# Refining a minibinder against an aminoglycoside phosphotransferase family protein

The target was an aminoglycoside phosphotransferase family protein from Marinovum sp., possibly a single domain of it. The binding site was a mostly helical surface, with aromatic and aliphatic side chains flanked by lysines and arginines.

Target sequence: MPNEIVSGGQKTVRISGDRVTRSHHPWSLATRKLPSVCAEKQLDFVPKWLGRDQDRNEVFEYMDGEVGHDPLPHFFTSDATVCSAGKTLRQFHDAARDLVNDETLTWQFAAKQPAEVICHGDFAGYNCTFKDAKVVGVFDFDCAFPAPRLWDLSYVIYRFSLFLNFGEFGDEFGDVKNRLRRMYLFV

Starting binder: MDDKELIKKIENEAEALLKQDEKDPDFGGPPQVKAFQFLIYMLKELQKFSDDDDDDIREFIEKLRKFIR

Modelled complex:
């Protein structure tokens, strides 16, 4: 069961039943669009937009699964988690690619060049839900913006390579070959 | 292009994004800077393996070529 999240780039999130309520922002039009373009590609890991509530907040579906909060769950040591994260990121980039050129959309941040895809901008365990060590949901697109694929890839590799948790898991993941192997699984 | 050239090109792209991020006050802050620095470090380590026939390293290089085109 996800809890209200206050850190990790998020402002305020309220969870009530099967819904997640987020503040409205100038870029909310863009973040509403992401579920629809993903649904057009038959992808189901992005929360559907359910409308606005009476306080004019943005309402999204609640994504089931275990959130990858710190300290990271032990399944992060598995290949399944890394492979799943890389596949999900690639699917998201491909599904939302045409939005890069949509001049009606506003994103929180100015594009980084070359603007190839819509990057998630904060693709880390605490913004994903998992079942059986695999990503089943990705949420919090407030940091999403046009940028090179490498922008997102570098962050995902950093977060899922266990670099930040080196001492915690590092005995067998501390050498270069294991770190390179985990980077490989993202592609 | 051989594997060393490919790895160097990706390293250069990461360094260019790091410079772009450092000059842009909007987004990228310390966590994204660390992510680029981490990637650059790993790519430099990968260059050191150029004389080894490690199947995982070769597969990584091939997939990276597809990723960056």
């Amino acid at each position: 069961m996800p809890n209200e999240i206050v850190s990790g780039g998020q402002k305020t999130v309220r969870i009530s039943g099967d819904r997640v309520t987020r503040s409205h922002h100038p870029w909310s039009l863009a973040t509403r669009k992401l579920p629809s373009v993903c649904a057009e590609k038959q992808l189901d890991f992005v929360p559907k937009w359910l409308g606005r509530d009476q306080d004019r907040n943005e309402v999204f579906e609640y994504m089931d699964g275990e959130v990858g909060h710190d300290p990271l769950p032990h399944f992060f040591t598995s290949d399944a988690t890394v492979c799943s994260a890389g596949k999900t990121l690639r699917q998201f980039h491909d599904a939302a690619r045409d939005l890069v050129n949509d001049e009606t959309l506003t994103w929180q941040f100015a594009a980084k060049q070359p603007a190839e895809v819509i990057c998630h901008g904060d693709f880390a365990g605490y913004n994903c839900t998992f079942k059986d060590a695999k990503v089943v949901g990705v949420f919090d697109f407030d940091c999403a913006f046009p940028a090179p694929r490498l922008w997102d890839l570098s962050y995902v590799i950093y977060r899922f390579s266990l670099f930040l948790n080196f001492g915690e898991f590092g005995d067998e993941f501390g050498d270069v070959k294991n770190r390179l192997r985990r980077m490989y699984l993202f592609v | 292009m051989d594997d060393k050239e490919l790895i160097k090109k990706i390293e250069n792209e990461a360094e260019a994004l790091l410079k772009q991020d450092e000059k842009d006050p909007d987004f990228g802050g310390p966590p994204q800077v660390k992510a680029f620095q981490f990637l650059i470090y790993m790519l430099k380590e990968l260059q050191k393996f150029s004389d080894d026939d490690d199947d995982d390293i070769r597969e990584f290089i091939e997939k990276l070529r597809k990723f960056i085109r």

The binder had three helices and 69 residues, so any higher residue number below belongs to the target. Its second helix lay across the target's Leu150, Trp151, Tyr158 and Leu180, supported by the other two helices and a loop. Each candidate was made from the best design so far, called the template, and compared with it. All structures and outcomes here were predicted computationally, and none was tested by experiment.

## 1. L39Y and D54E

With L39Y in helix 2 and D54E in a loop, computed binding went down sharply. Leu39 had rested against the target's Leu150 and Ser154, while Asp54 had no lasting contact. The candidate could not be placed reliably on the target. Tyrosine may have fitted the leucine's space poorly, although the two mutations were not separated.

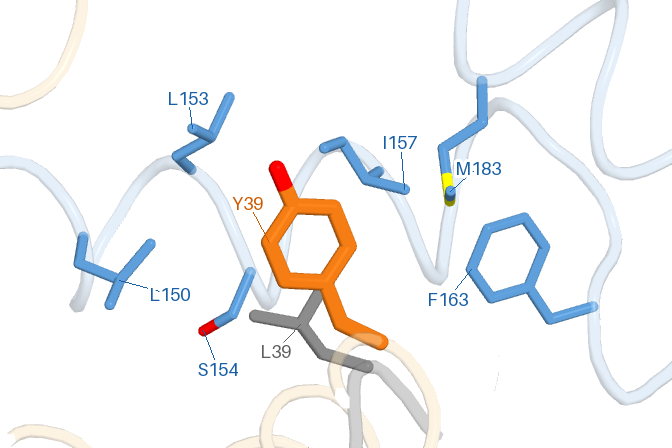
L39Y near the target's Leu150, Ser154 and Ile157, with the old side chain gray, the new one orange and target residues blue. In every panel, a dashed line is a polar contact in that particular model; the text counts only contacts that most of the models share.

## 2. P31L and F67E

Pairing P31L in helix 2 with F67E in helix 3 left computed binding about the same. Leu31 kept the proline's contact with the target's Tyr155 and added Tyr158. Glu67 gave up the ring's packing on Arg149 and Leu153 but formed a salt bridge with Arg90. Gains and losses may have balanced, and the template stayed.

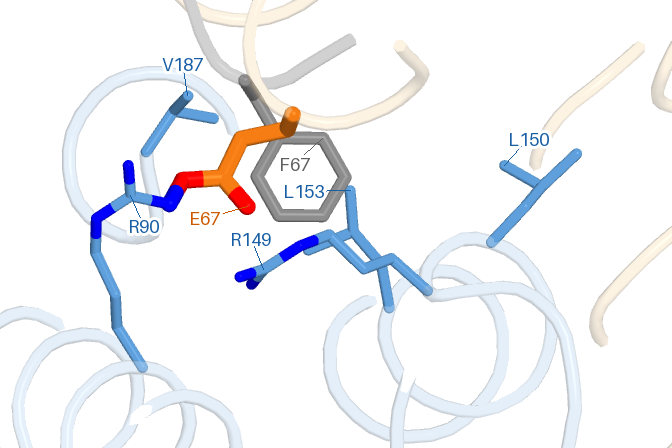
F67E among the target's Arg90, Arg149, Leu153 and Val187.

## 3. K34E and F60L

The candidate with K34E in helix 2 and F60L in helix 3 was predicted to bind far better, and became the template. Lys34 had only leaned on the target's Tyr158, whereas Glu34 also hydrogen-bonded to it. Leu60 kept the contacts with Met183 and Tyr184.

Elsewhere, the binder's Gln32 gained a hydrogen bond to Trp151, Asp52 a salt bridge with Lys177, and Ile57 a contact with Leu180. The smaller leucine may have let the helices settle more snugly, but neither mutation could be credited alone.

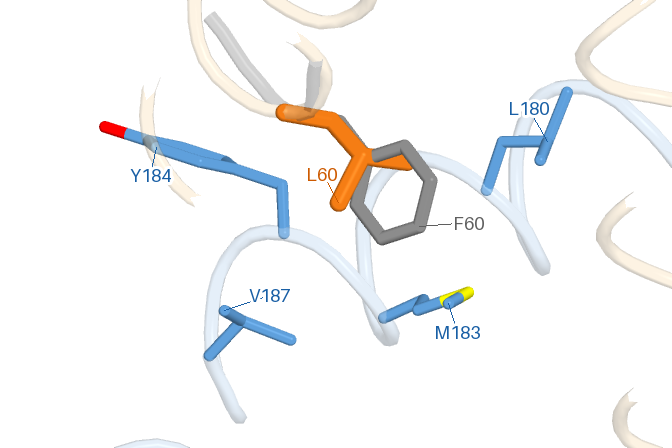
F60L beside the target's Leu180, Met183 and Tyr184.

## 4. L17H and L39A

L17H in helix 1 and L39A in helix 2 made the candidate far less likely to bind, by the model. Both leucines had touched the target's Leu150, with Leu17 also reaching Pro148 and Leu39 reaching Ser154. No dependable bound arrangement emerged. A polar histidine and a short alanine probably left this largely hydrophobic patch poorly covered.

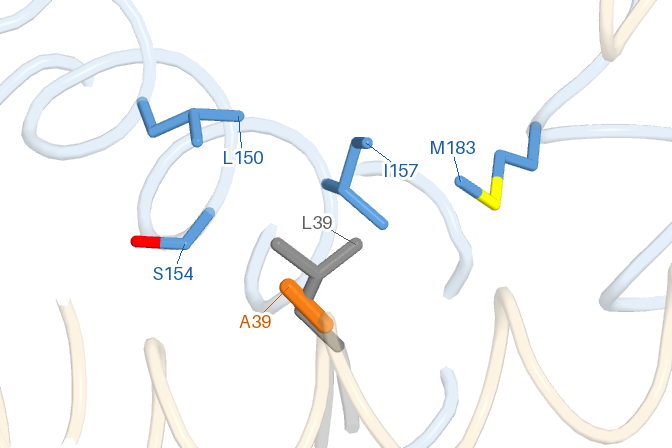
L39A with the target's Leu150, Ser154, Ile157 and Met183.

## 5. Q20E

Computed binding went up with Q20E in helix 1, and the mutation was carried forward. Gln20 had hydrogen-bonded to the backbone of the target's Gln113, while Glu20 only grazed Lys112. Attraction to that lysine was plausible, but so faint a contact did not explain the gain.

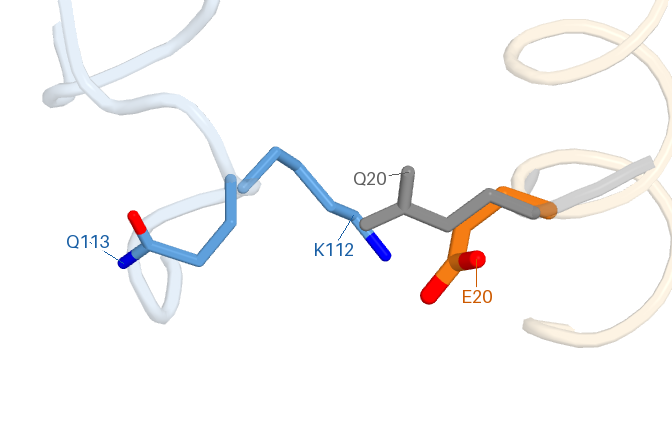
Q20E next to the target's Lys112 and Gln113.

## 6. F67K

With F67K in helix 3, the binder was predicted to bind worse. Phe67 had lain against the target's Arg149, Leu150 and Leu153, its backbone hydrogen-bonding to Arg149. Lys67 instead touched Val187 and came close to Arg90. Glutamate had been tolerated here in candidate 2, which suggested that repulsion between positive charges added to the cost of lost packing.

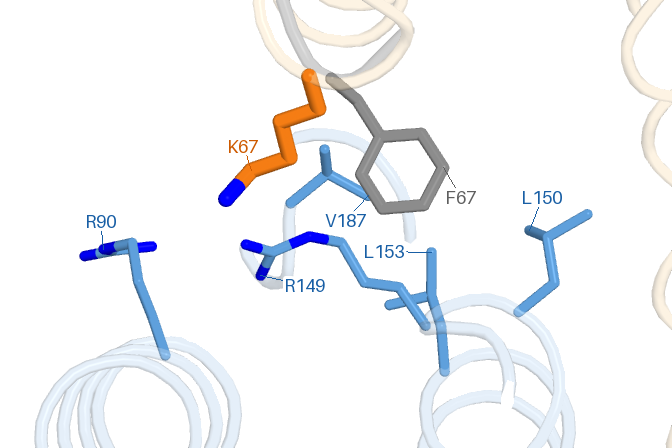
F67K with the target's Arg90, Arg149, Leu153 and Val187.

## 7. L46M

L46M in helix 2 sent computed binding down. Met46 kept the leucine's contact with the target's Leu180 and added Met183. Other contacts appeared too, but the binder lost the Asp52 salt bridge to Lys177 and the packing of Ile57 on Leu180 and Phe67 on Arg149. The longer side chain may have unsettled the fit of helix 3.

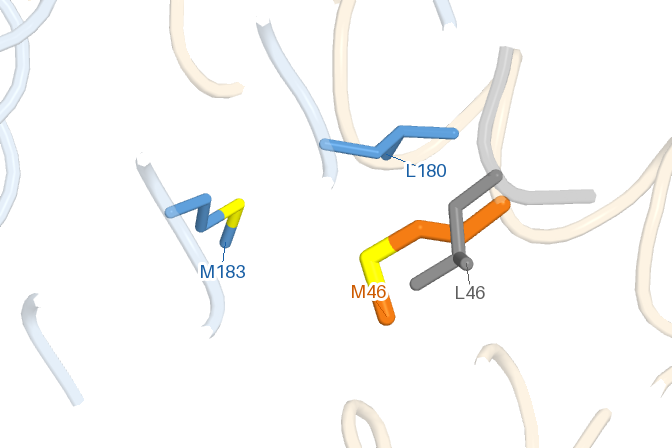
L46M against the target's Leu180 and Met183.

## 8. D21I

The candidate carrying D21I in helix 1 was about as likely to bind as the template, by the model, and was not kept. Aspartate and isoleucine both lay against the target's Trp151, so the extra hydrophobic surface found no new partner.

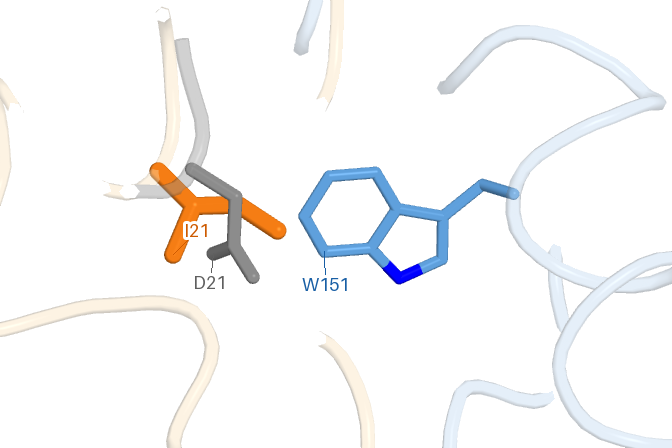
D21I beside the target's Trp151.

## 9. D21A and P31E

Together, D21A in helix 1 and P31E in helix 2 were predicted to improve binding, and both entered the template. Ala21 still touched the target's Trp151 and Glu31 still touched Tyr155, while the binder's Leu60 gained Leu180. These similar contacts did not settle the cause. Removing a charge beside the tryptophan or adding an acid near the target's Arg159 might have helped.

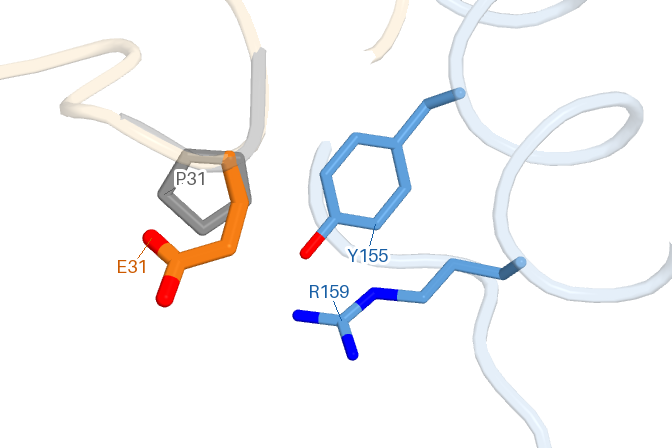
P31E near the target's Tyr155 and Arg159.

## 10. A14Y

Computed binding held steady with A14Y in helix 1, so the template stayed. Ala14 had scarcely reached the target's Leu150. Tyr14 packed against Leu150 and Ser154 and hydrogen-bonded to the Leu150 backbone. However, the binder's Leu17 lost Pro148 and Leu150, and Glu20 lost the salt bridge it had by then formed with Lys112. The ring apparently traded one set of contacts for another.

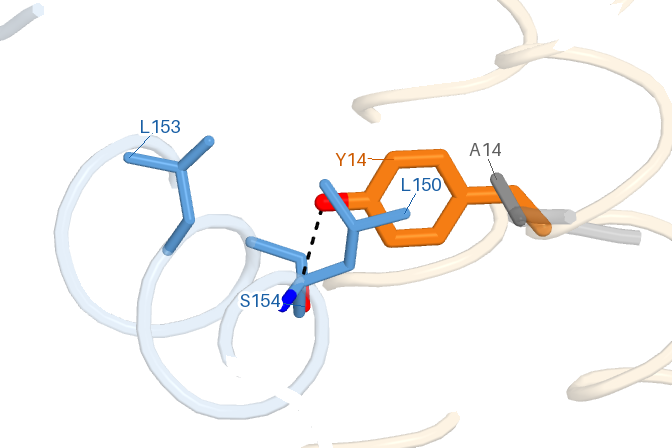
A14Y with the target's Leu150, Leu153 and Ser154.

## 11. E20Q and M42L

The reversion E20Q in helix 1, combined with M42L in helix 2, was predicted to bind about equally well and was set aside. Gln20 lacked the salt bridge to the target's Lys112. Leu42 held Leu180 and Met183 but dropped Arg179, and the binder's Leu46 lost Leu180. Given the earlier gain from Q20E, the mutations might have offset each other, though the contacts did not show how.

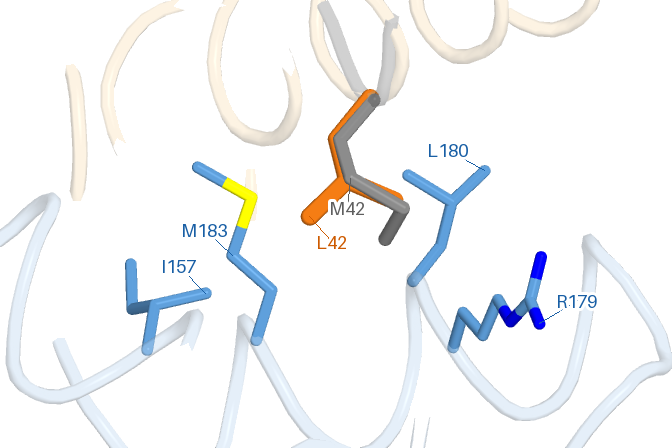
M42L among the target's Arg179, Leu180 and Met183.

## 12. L46K and F49L

Two helix 2 mutations, L46K and F49L, left the candidate less likely to bind, by the model. Lys46 still met the target's Leu180 and added Tyr184, but Leu49 merely brushed Lys177 and Leu180, which Phe49 had covered. The binder's Tyr41 and Asp52 also lost their polar links to Arg179 and Lys177. Both a shorter side chain and a positive charge near basic residues could have contributed.

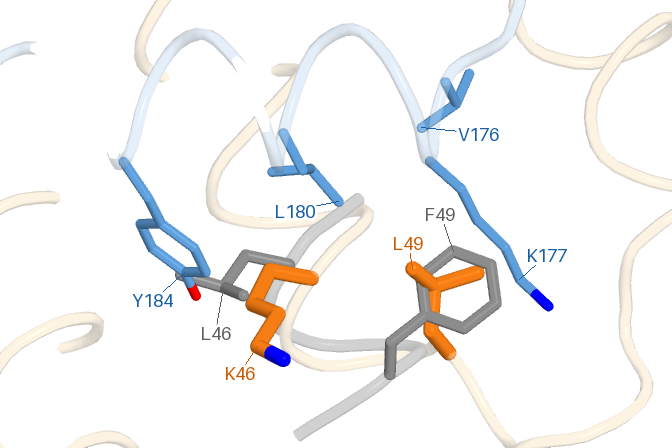
F49L and L46K near the target's Lys177, Leu180 and Tyr184.

## 13. A14R

A14R in helix 1 drove computed binding far down. Unlike the earlier tyrosine, Arg14 found no stable partner on the target. The binder shifted, with Leu17 leaving Pro148 and Leu150 for Trp151 and Ala21 losing Trp151, although Glu31 gained a salt bridge to Arg159. Since bulk had been tolerated here, the likelier problem was a charge facing a hydrophobic patch.

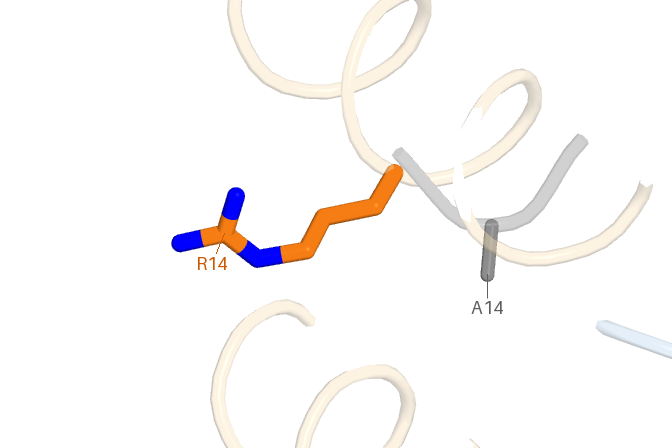
A14R, with the old binder laid onto the new pose and no target residue close enough to draw.

## 14. L64S

The L64S candidate, mutated in helix 3, was predicted to bind worse. Ser64 hydrogen-bonded to the target's Tyr184 but gave up the leucine's packing on Val187. The binder's Lys63 lost its hydrogen bond to the Tyr184 backbone, and Asp52 and Asp56 lost Lys177 and Arg181. The new polar bond seemed a poor substitute for hydrophobic support.

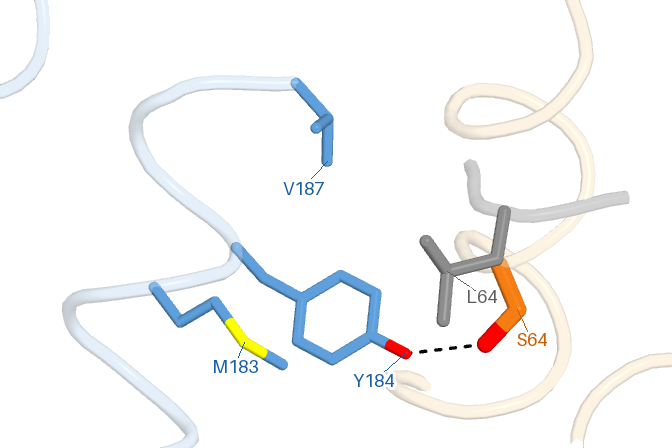
L64S beside the target's Met183, Tyr184 and Val187.

## 15. F67L

F67L in helix 3 made little difference to computed binding and was not adopted. Leu67 still packed against the target's Arg149 but lost the backbone hydrogen bond, Leu150 and Leu153, while the binder's Leu64 lost Val187. As in candidate 2, the aromatic ring appeared dispensable.

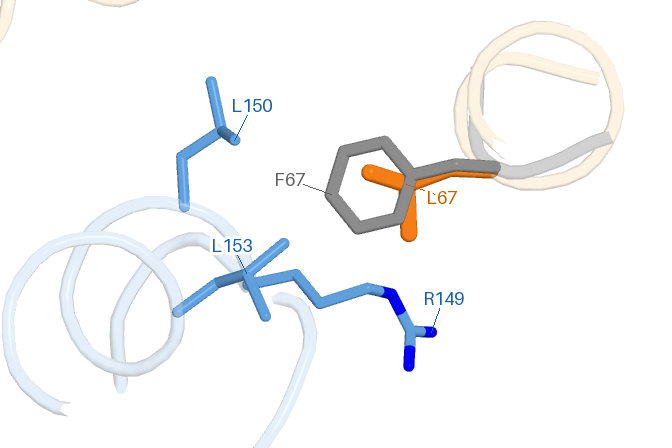
F67L with the target's Arg149, Leu150 and Leu153.

## 16. E31F and K63V

With E31F in helix 2 and K63V in helix 3, the candidate was about as likely to bind, by the model, and the template remained. Phe31 extended beyond the target's Tyr155 to Tyr158 and Arg159. Val63 kept Tyr184 and Val187 but lost the lysine's hydrogen bond, and the binder's Glu34 lost its bond to Tyr158. Broader packing may have balanced these polar losses.

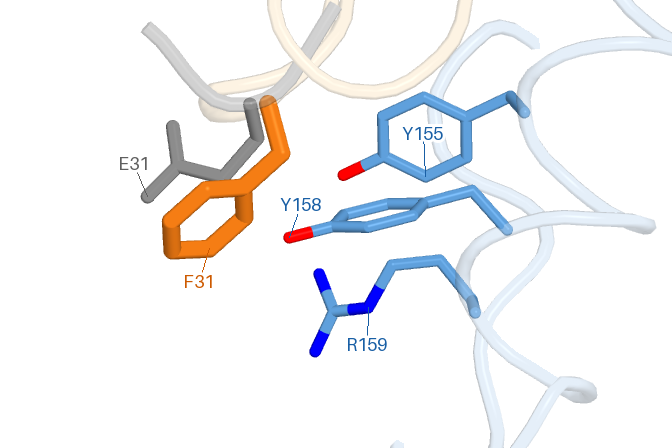
E31F against the target's Tyr155, Tyr158 and Arg159.

## 17. F38Q and L43I

Computed binding fell with F38Q and L43I, both in helix 2. Phe38 had spanned the target's Ile157, Tyr158, Ser161 and Phe163, whereas Gln38 reached only Tyr158. Position 43 went from a marginal touch on Met183 to no steady contact. Loss of the ring was the likelier cause, though it was not tested alone.

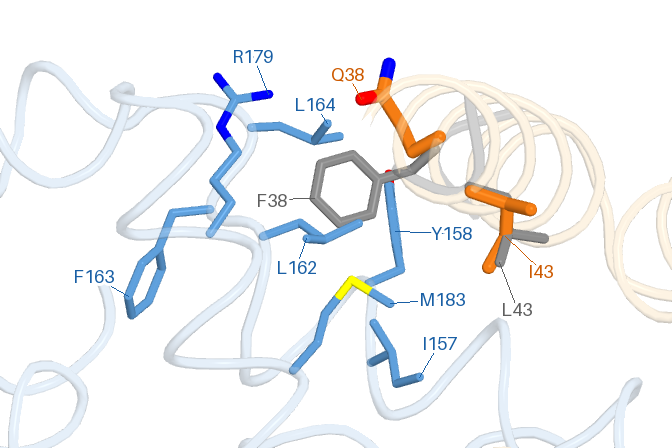
F38Q and L43I near the target's Ile157, Tyr158, Phe163 and Met183.

## 18. L60M and L64M

The helix 3 pair L60M and L64M was predicted to bind worse. Met60 retained the target's Leu180 and Tyr184 but lost Met183, and Met64 stayed on Val187. The binder's Glu20 and Asp52 lost their salt bridges. Flexible methionines may have seated the helix less firmly than branched leucines.

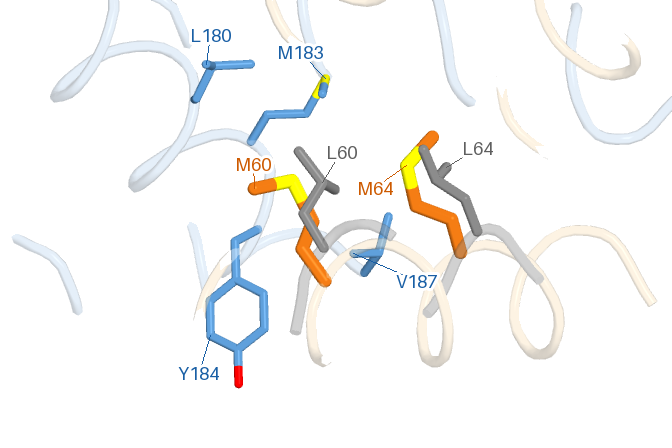
L60M and L64M with the target's Leu180, Met183, Tyr184 and Val187.

## The final design and what the target favored

Candidate 9 was the best overall. It carried Q20E, D21A, P31E, K34E and F60L, and was predicted to bind far better than the starting design.

Final binder: MDDKELIKKIENEAEALLKEAEKDPDFGGPEQVEAFQFLIYMLKELQKFSDDDDDDIRELIEKLRKFIR

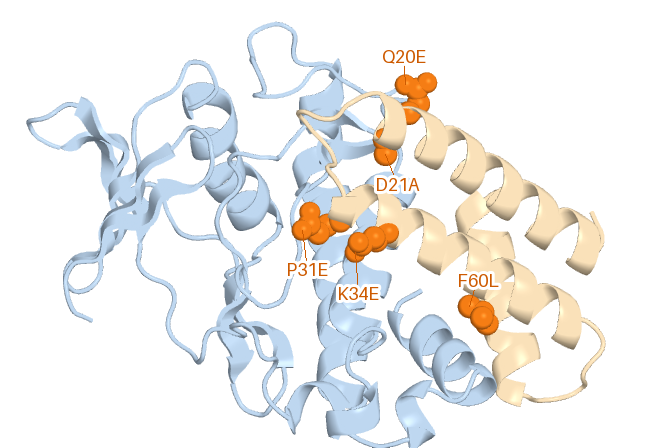
The final complex, with the target pale blue, the binder pale orange and side chains that differ from the start as orange spheres.

The predictions favored a closely fitted hydrophobic center. The binder's Leu17 and Leu39 covered the target's Leu150, Phe38 lay by Ile157 and Phe163, and Leu46, Phe49, Leu60 and Leu64 lined the stretch from Lys177 to Val187. The binder's Phe27, Gln32 and Phe36 surrounded Trp151 but were never varied.

Around this center, the predictions favored designs with acidic side chains: Glu20 by the target's Lys112, Glu31 on Tyr155, Glu34 bonded to Tyr158 and Asp52 paired with Lys177. Binder positions 21, 31 and 67 tolerated several kinds of residue. The changes to avoid, by the model, were positive charge at 14 or 67, methionine at 46 and serine at 64. Paired mutations also argued against replacing Leu17, Phe38, Leu39 or Phe49, and against lysine at 46 or methionines at 60 and 64.